# Reviewing a minibinder against RidA

An arginine, set between an alanine and a proline in a loop, is the landmark of this site on the enamine deaminase RidA from Pseudomonadota. The site also takes in a short helical stretch and neighboring loops. All structures and outcomes here are computed rather than measured, so the predicted effects on binding may be mistaken.

Target sequence: MSKIERLRLPEDDATFGSNRIFDLFQYSPAVTANGLVFVAGQIGLRADGSIPEDSKEQIEVAFRRIEAVLQHLDLDFTDVVELVSYHVDIGSQLATFREVKERYIRSDFPAWTILGVASLARPELIVEIKVVAATRK

Starting binder, 91 residues: NRREARRRARLSIFLIFLIGYADGALRGMPGESEAARERLRRVIEALEEAFEASQDPGRITVEELARTIRELLERLRAIGIPLDNFRPVDD

Computed backbone of the complex, before any changes:
């Protein structure tokens, strides 16, 4: 029976900054079970708590947060098997999102689901990205 | 009503993000006086109490919650915490 491991980030992580949001929303940044890592949806939230107004920068921050989670688990984007992206006003950001995504995922493409949504947790947010990765043997 | 429930949810989420931001600011103050750190810690505690109250509709109205958040933002500003990226959802 596979062990379930829940990632806890350091309180002063360079990418995440404060980890209080995980306690207040009562969730884990990532959960590993049965050889798969489920990374909680990541948003464009800088370590200092700010959310970029520029769409490209906000998307970039979301990807960097996923990268940081994967790195804490000794993984990278080539280990990602599924990516789900949620967009407020998908038509206005799709080209920019694909441009940024191509810089992080250049090969070994995951299954990708892309959705338009009415809103995310804050009105400033335009994107949220969740991934599932496979652990290395 | 549904409008009030949505407004309450937005304010509660705003508080979560603001608490995380303020906590990060507190951790960045190791060189400040204990008095300055204590002022920020007290505001963080008040933010956490407001968040807890926000989860119980019988304890605080949406209007009282909005007013409390504005007062706590002013206290953060008075301590010198930058708030440029924190505008209340219910202006």
């Amino acid at each position: 029976m596979s062990k379930i491991e829940r990632l806890r980030l350091p309180e002063d992580d360079a990418t995440f900054g404060s980890n209080r949001i995980f306690d207040l929303f009562q969730y884990s940044p990532a959960v590993t079970a049965n050889g798969l890592v489920f990374v909680a949806g990541q948003i464009g939230l800088r370590a200092d708590g700010s959310i970029p107004e520029d769409s490209k920068e906000q998307i970039e921050v979301a990807f960097r947060r996923i990268e940081a989670v994967l790195q804490h688990l000794d993984l990278d984007f080539t280990d990602v098997v599924e990516l789900v992206s949620y967009h407020v006003d998908i038509g206005s950001q799709l080209a920019t999102f694909r441009e940024v995504k191509e810089r992080y995922i250049r090969s070994d493409f995951p299954a990708w689901t892309i959705l338009g949504v009415a809103s995310l947790a804050r009105p400033e947010l335009i994107v949220e990205i969740k991934v599932v990765a496979a652990t290395r043997k | 009503n549904r409008r009030e429930a949505r407004r309450r949810a937005r304010l509660s989420i705003f508080l979560i993000f603001l608490i995380g931001y303020a906590d990060g600011a507190l951790r960045g103050m190791p060189g400040e006086s204990e008095a300055a750190r204590e002022r920020l810690r007290r505001v963080i505690e008040a933010l956490e109490e407001a968040f807890e109250a926000s989860q119980d509709p019988g304890r605080i109205t949406v209007e009282e919650l909005a007013r409390t958040i504005r007062e706590l933002l002013e206290r953060l500003r008075a301590i010198g915490i930058p708030l440029d990226n924190f505008r209340p959802v219910d202006d």

The binder presents its first helix to the target, with support from its second helix and C-terminal loop. Each step changes the binder and is compared with the parent sequence, the best design up to that point.

## Step 1: Ile13 to His, Ile16 to Ala, Phe51 to Trp

These changes are predicted to be damaging, and the parent sequence stays. In the parent, Ile13 and Ile16 on the first helix and Phe51 on the second cover target Ile21, Leu24, Phe25 and Ala121. The variant has no reliable bound arrangement. Making one side chain polar, shrinking another and enlarging a third probably spoils the fit to this nonpolar patch.

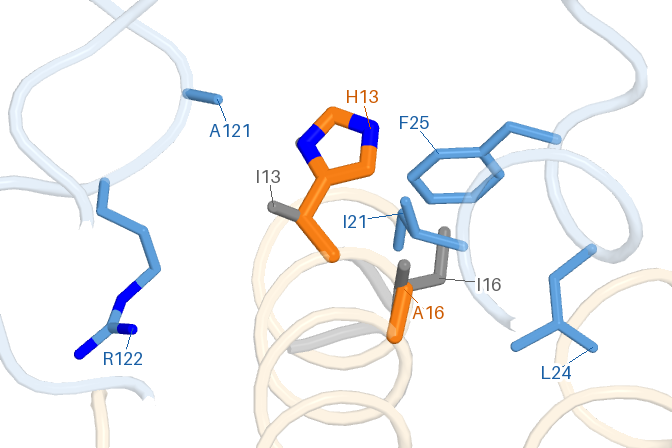
Ile16 to Ala and Ile13 to His near target Ile21, Leu24, Phe25, Ala121 and Arg122, with old side chains gray, new ones orange and target residues blue. Throughout, dashed lines are the polar contacts of just the one model drawn; the description keeps to bonds found in a majority of the models.

## Step 2: Tyr21 to Phe, Arg27 to Leu, Arg87 to Glu

The set is predicted to be tolerated, without displacing the parent sequence. On the first helix, Phe21 lies against target Asp48 and Gly49 as tyrosine does, suggesting that the hydroxyl matters little. Leu27 trades a salt bridge with target Glu11 for packing against Glu11 and Asp12. In the C-terminal loop, Arg87 only grazes target Arg122, and Glu87 finds no lasting partner.

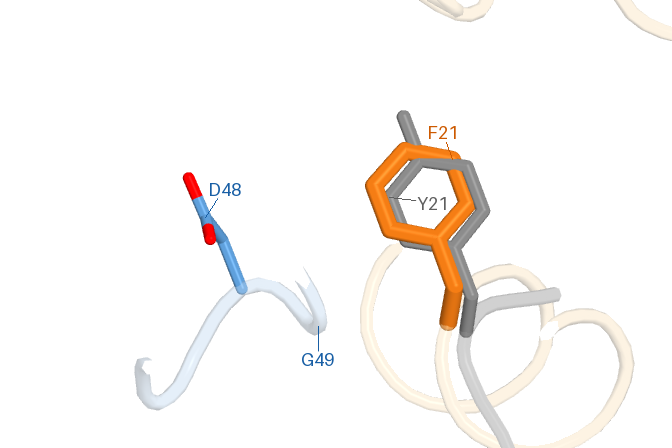
Tyr21 to Phe beside target Asp48 and Gly49.

## Step 3: Ile13 to Thr, Phe14 to Asp, Asn85 to Gln

This combination is predicted to be advantageous and becomes the parent sequence. Thr13 keeps target Phe25 but gives up Ala121, while Asp14 replaces packing on target Arg122 with a salt bridge. In the C-terminal loop, Gln85 still touches target Ser50 and adds hydrogen bonds to the backbone of Gly49 and Ile51, plausibly because its amide reaches farther. Binder Asp23 also gains a salt bridge with target Arg20. No single change can be credited.

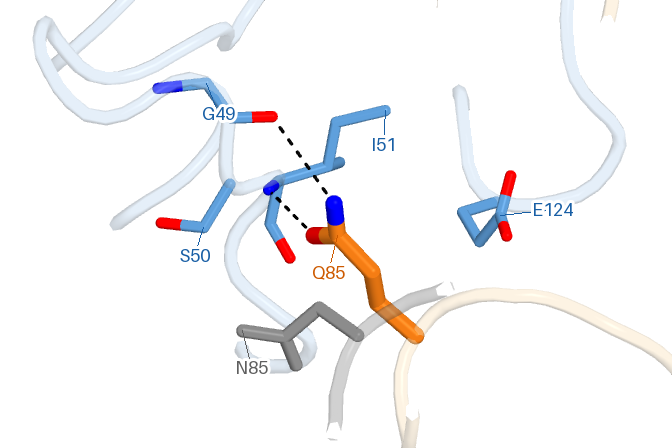
Asn85 to Gln among target Gly49, Ser50, Ile51 and Glu124.

## Step 4: Asp23 to Pro, Glu48 to Met, Phe86 to Leu

The prediction is severely damaging, so the changes are dropped. Asp23 on the first helix and Glu48 on the second both pair with target Arg20 in the parent, and loop residue Phe86 rests on target Arg122. No dependable complex emerges for the variant. Losing both acidic partners of Arg20 is a likely cause, and proline may also distort the helix.

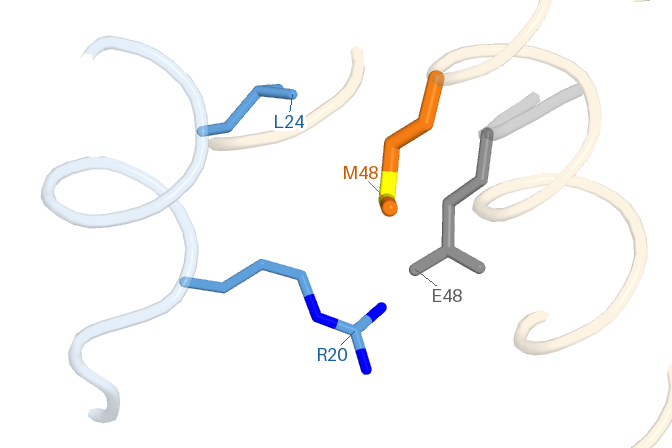
Glu48 to Met near target Arg20 and Leu24.

## Step 5: Asp14 to Leu, Gly20 to Val

Together these are predicted to be strongly advantageous, giving a new parent sequence. Leu14 packs against target Arg122 in place of the salt bridge; an arginine's hydrocarbon stem can serve as a nonpolar surface. Gly20, on the same helix, only brushes target Asp48 and Gly49, whereas Val20 reaches target Arg20 and Ile21. Binder Phe17 also picks up target Ile51. Valine probably fills an empty space, though its share of the gain is not isolated.

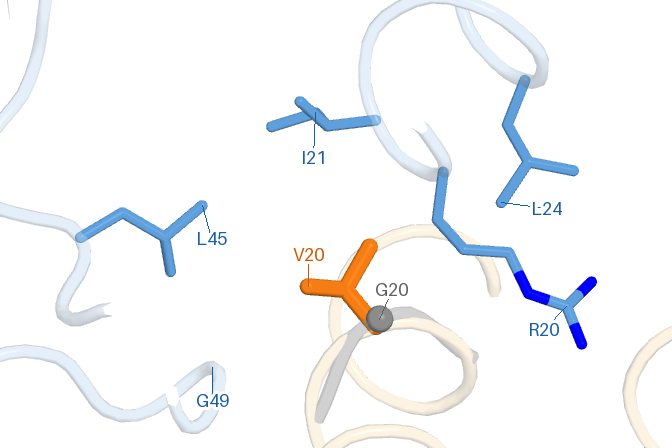
Gly20 to Val among target Arg20, Ile21, Leu24, Leu45 and Gly49.

## Step 6: Leu14 to Glu, Ile19 to Lys, Gln85 to Leu

A heavily damaging effect is predicted, and the parent sequence stands. The variant cannot be placed on the target with confidence. Charged residues replace Leu14, which rests on target Arg122, and first-helix Ile19, which rests on target Leu24. Leu85 cannot reproduce glutamine's side-chain hydrogen bond to the target Ile51 backbone. Since an acid at 14 is accommodated in step 3, the other two changes may matter more.

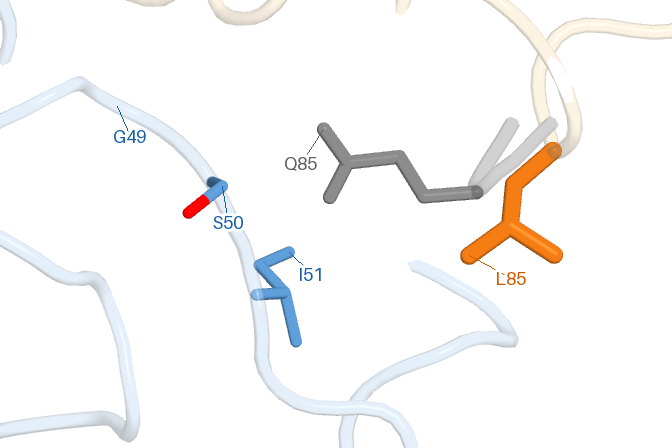
Gln85 to Leu near target Gly49, Ser50 and Ile51, with the variant laid onto the earlier design's pose.

## Step 7: Thr13 to Phe, Leu14 to Trp

The pair is predicted to be very damaging and is discarded. Phe13 touches target Phe25 in place of threonine's partners, Ala121 and Arg122, and Trp14 hardly reaches Arg122. Binder Phe17 loses target Ile51, and Arg87 loses a backbone hydrogen bond to target Glu124. Two large rings side by side may prevent the helix from seating closely.

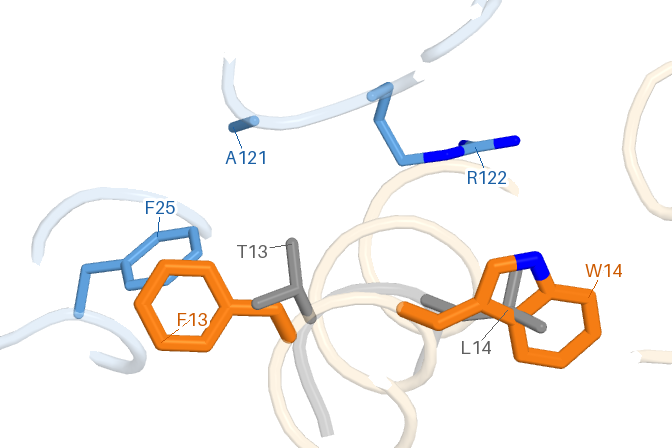
Thr13 to Phe and Leu14 to Trp near target Phe25, Ala121 and Arg122.

## Step 8: Thr13 to Val, Phe51 to Tyr

Both together are predicted to be tolerated, and the parent sequence is kept. Valine, similar in shape to threonine, retains target Ala121 and Arg122 and adds Phe25. Tyr51 still packs on target Leu24 and hydrogen bonds to its backbone. The extra contacts bring no clear benefit.

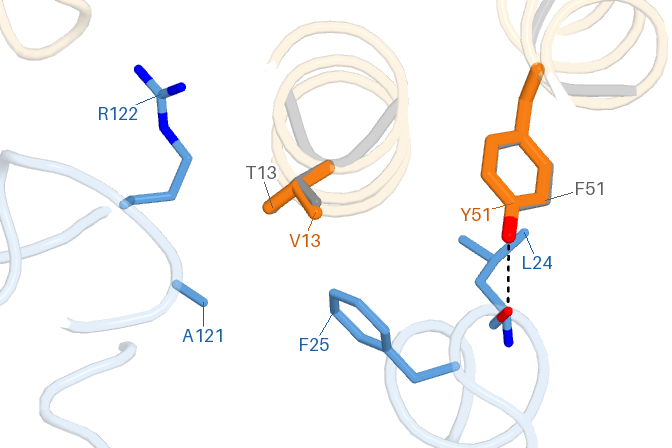
Thr13 to Val and Phe51 to Tyr near target Leu24, Phe25, Ala121 and Arg122.

## Step 9: Ile19 to Trp, Tyr21 to Asn

Here the predicted effect is strongly damaging, and neither change is kept. The parent sets Ile19 against target Leu24 and Tyr21 over target Gly49 and Ser50, while the variant has no trustworthy docking. Tryptophan may crowd the leucine, and asparagine lacks the flat ring that tyrosine and phenylalanine lay on this loop.

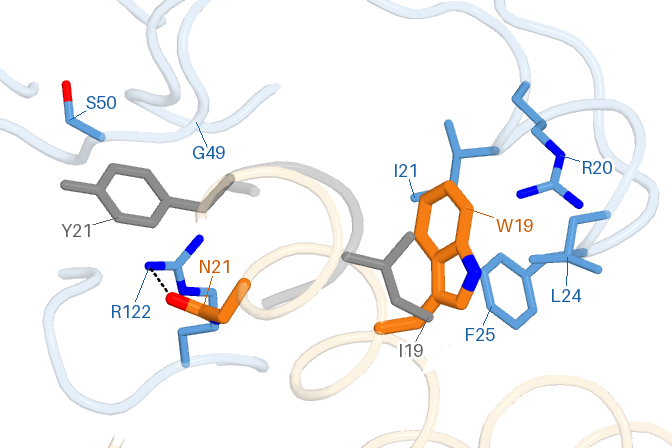
Ile19 to Trp and Tyr21 to Asn with target Arg20, Ile21, Leu24, Phe25, Gly49, Ser50 and Arg122.

## Step 10: Ile16 to Trp, Gly24 to Leu, Glu48 to Asp

These are predicted to be highly damaging and are set aside. Trp16 adds target Ile21 and Tyr27 to isoleucine's partners, Leu24 and Phe25. On the same helix, Leu24 packs against target Gly17 and Asp48 where glycine scarcely makes contact. Binder Asp48 keeps the salt bridge to target Arg20. However, binder Phe17 loses target Phe25, and Asp23 loses its bridge to Arg20. The added bulk seems to buy new contacts at the expense of central ones.

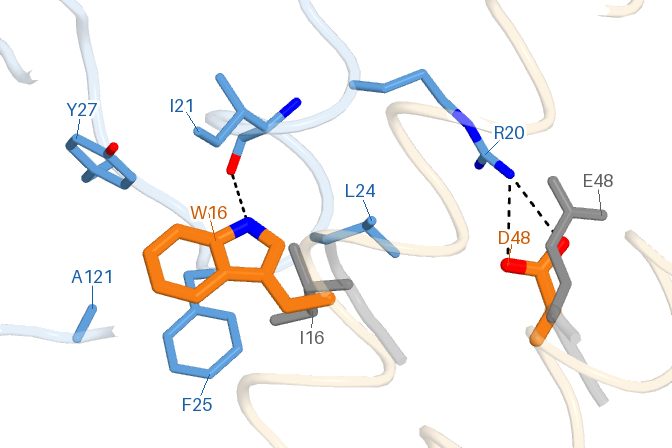
Ile16 to Trp and Glu48 to Asp with target Arg20, Ile21, Leu24, Phe25, Tyr27 and Ala121.

## Step 11: Thr13 to Ile, Leu14 to Phe, Glu32 to Ala

The outcome is predicted to be neutral, leaving the parent sequence in place. Ile13 keeps target Ala121 and exchanges Arg122 for Phe25, while Phe14 packs on Arg122 as leucine does. Loop position 32 stays clear of the target. Since this restores the starting residues at 13 and 14, the earlier gains probably owe more to Val20 and Gln85.

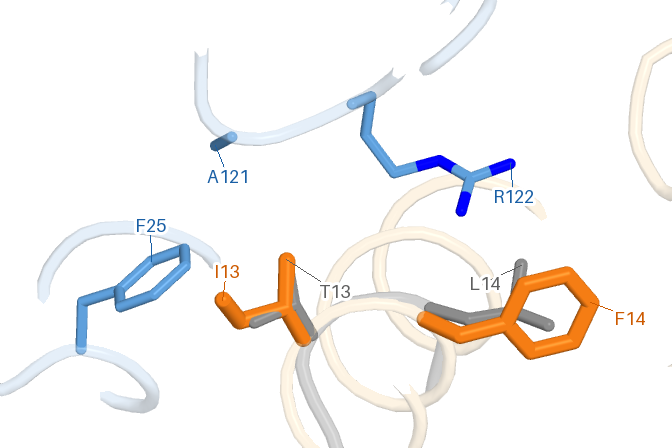
Thr13 to Ile and Leu14 to Phe near target Phe25, Ala121 and Arg122.

## Step 12: Asp23 to Glu, Gly31 to Asp, Pro88 to Gly

An advantageous effect is predicted, and all three enter the parent sequence. The longer Glu23 keeps the salt bridge with target Arg20 and also packs against it. Loop positions 31 and 88 make no lasting target contact, before or after. Next to Gly88, however, Arg87 gains a hydrogen bond to the target Pro123 backbone and packs on Glu124. Either glutamate's reach or a more flexible loop could explain the gain.

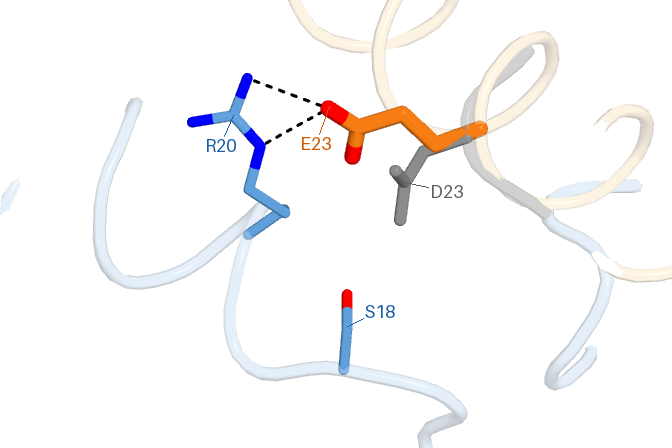
Asp23 to Glu beside target Ser18 and Arg20.

## Step 13: Ser12 to Thr, Ala46 to Gly, Ile79 to Leu

The changes are predicted to be tolerated but are not carried forward. They fall on the first, second and third helices respectively. None has a persistent target contact in either form, which fits the unchanged outcome.

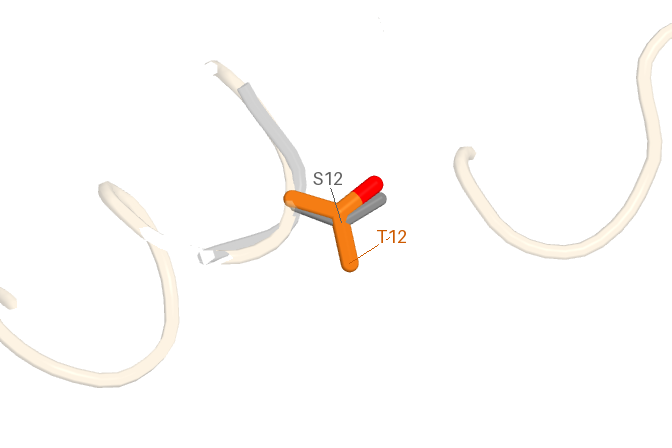
Ser12 to Thr, with no target residue close enough to be drawn.

## Step 14: Thr13 to Val, Leu14 to Arg, Val20 to Ala

This set is predicted to be severely damaging, so the parent sequence holds. Val13 keeps target Phe25 and Ala121, but both it and Arg14 lose Arg122, which may repel the new positive charge. The smaller Ala20 retains target Ile21 and loses Arg20. Binder Phe17 also parts from target Ile51. With Val13 tolerated in step 8, positions 14 and 20 are the likelier causes.

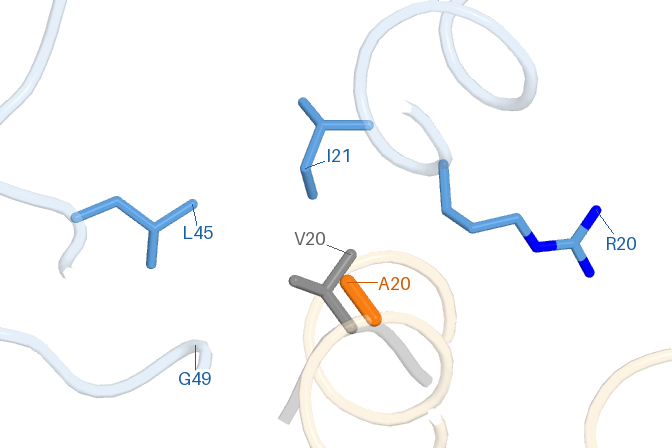
Val20 to Ala among target Arg20, Ile21, Leu45 and Gly49.

## Step 15: Ile16 to Trp, Val20 to Ser, Arg87 to Met

The variant is predicted to be strongly damaging and is rejected. It yields no credible bound structure. Tryptophan may overfill isoleucine's place against target Leu24 and Phe25, and serine offers little of valine's nonpolar surface to Arg20 and Ile21. Methionine also cannot make the side-chain hydrogen bond from Arg87 to target Pro123.

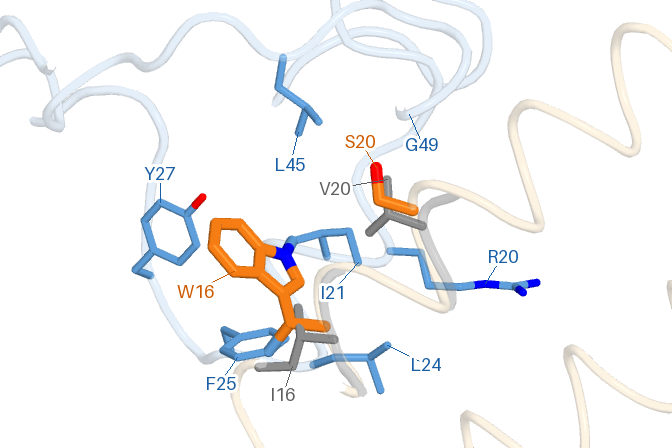
Ile16 to Trp and Val20 to Ser with target Arg20, Ile21, Leu24, Phe25, Tyr27, Leu45 and Gly49.

## Step 16: Ile16 to Met, Ala25 to Phe

The two are predicted to be damaging, and the parent sequence remains. Met16 touches target Leu24 and Phe25 just as isoleucine does, and binder position 25, on the first helix, only skims target Asp48 with either side chain. The contacts do not explain the loss.

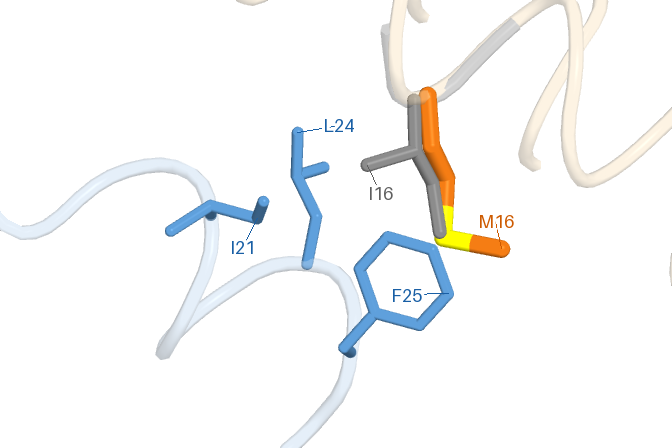
Ile16 to Met against target Ile21, Leu24 and Phe25.

## The resulting design and the target's preferences

The best design comes from step 12. It is predicted to be far better than the start, with a confidently modelled interface, and carries Thr13, Leu14, Val20, Glu23, Asp31, Gln85 and Gly88 as its differences.

Final binder: NRREARRRARLSTLLIFLIVYAEGALRGMPDESEAARERLRRVIEALEEAFEASQDPGRITVEELARTIRELLERLRAIGIPLDQFRGVDD

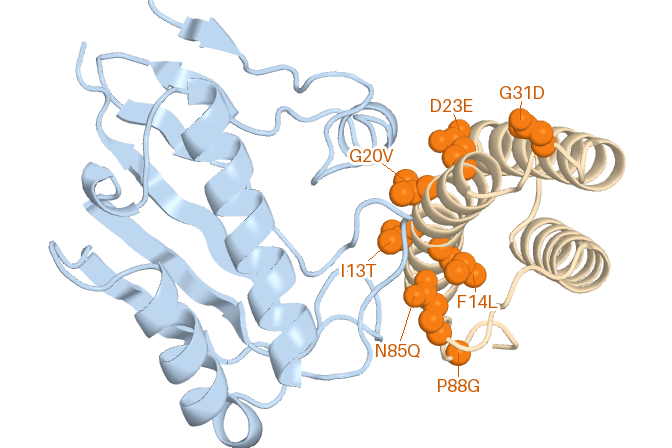
The final complex, with the target pale blue, the binder pale orange and side chains that differ from the start as orange spheres.

The predictions favor a closely fitted nonpolar face on the first helix. Binder Phe17, never varied, sits at its center against target Ile21, Phe25, Ile43, Leu45, Ile51, Ala121 and Arg122. Around it they favor isoleucine at 16 and 19, valine at 20, and an aromatic ring at 21 and 51. Position 13 accepts threonine, valine or isoleucine, and position 14 suits leucine or phenylalanine against target Arg122.

At the edges, they favor Glu23 and Glu48 paired with target Arg20, Gln85 bonding to the target Ile51 backbone, and Arg87 along target Arg122 to Glu124.

Because changes come in groups, the cautions are inferences. The predictions argue against tryptophan at 14, 16 or 19, a positive charge at 14, a smaller side chain at 20, and removing the acids that meet target Arg20.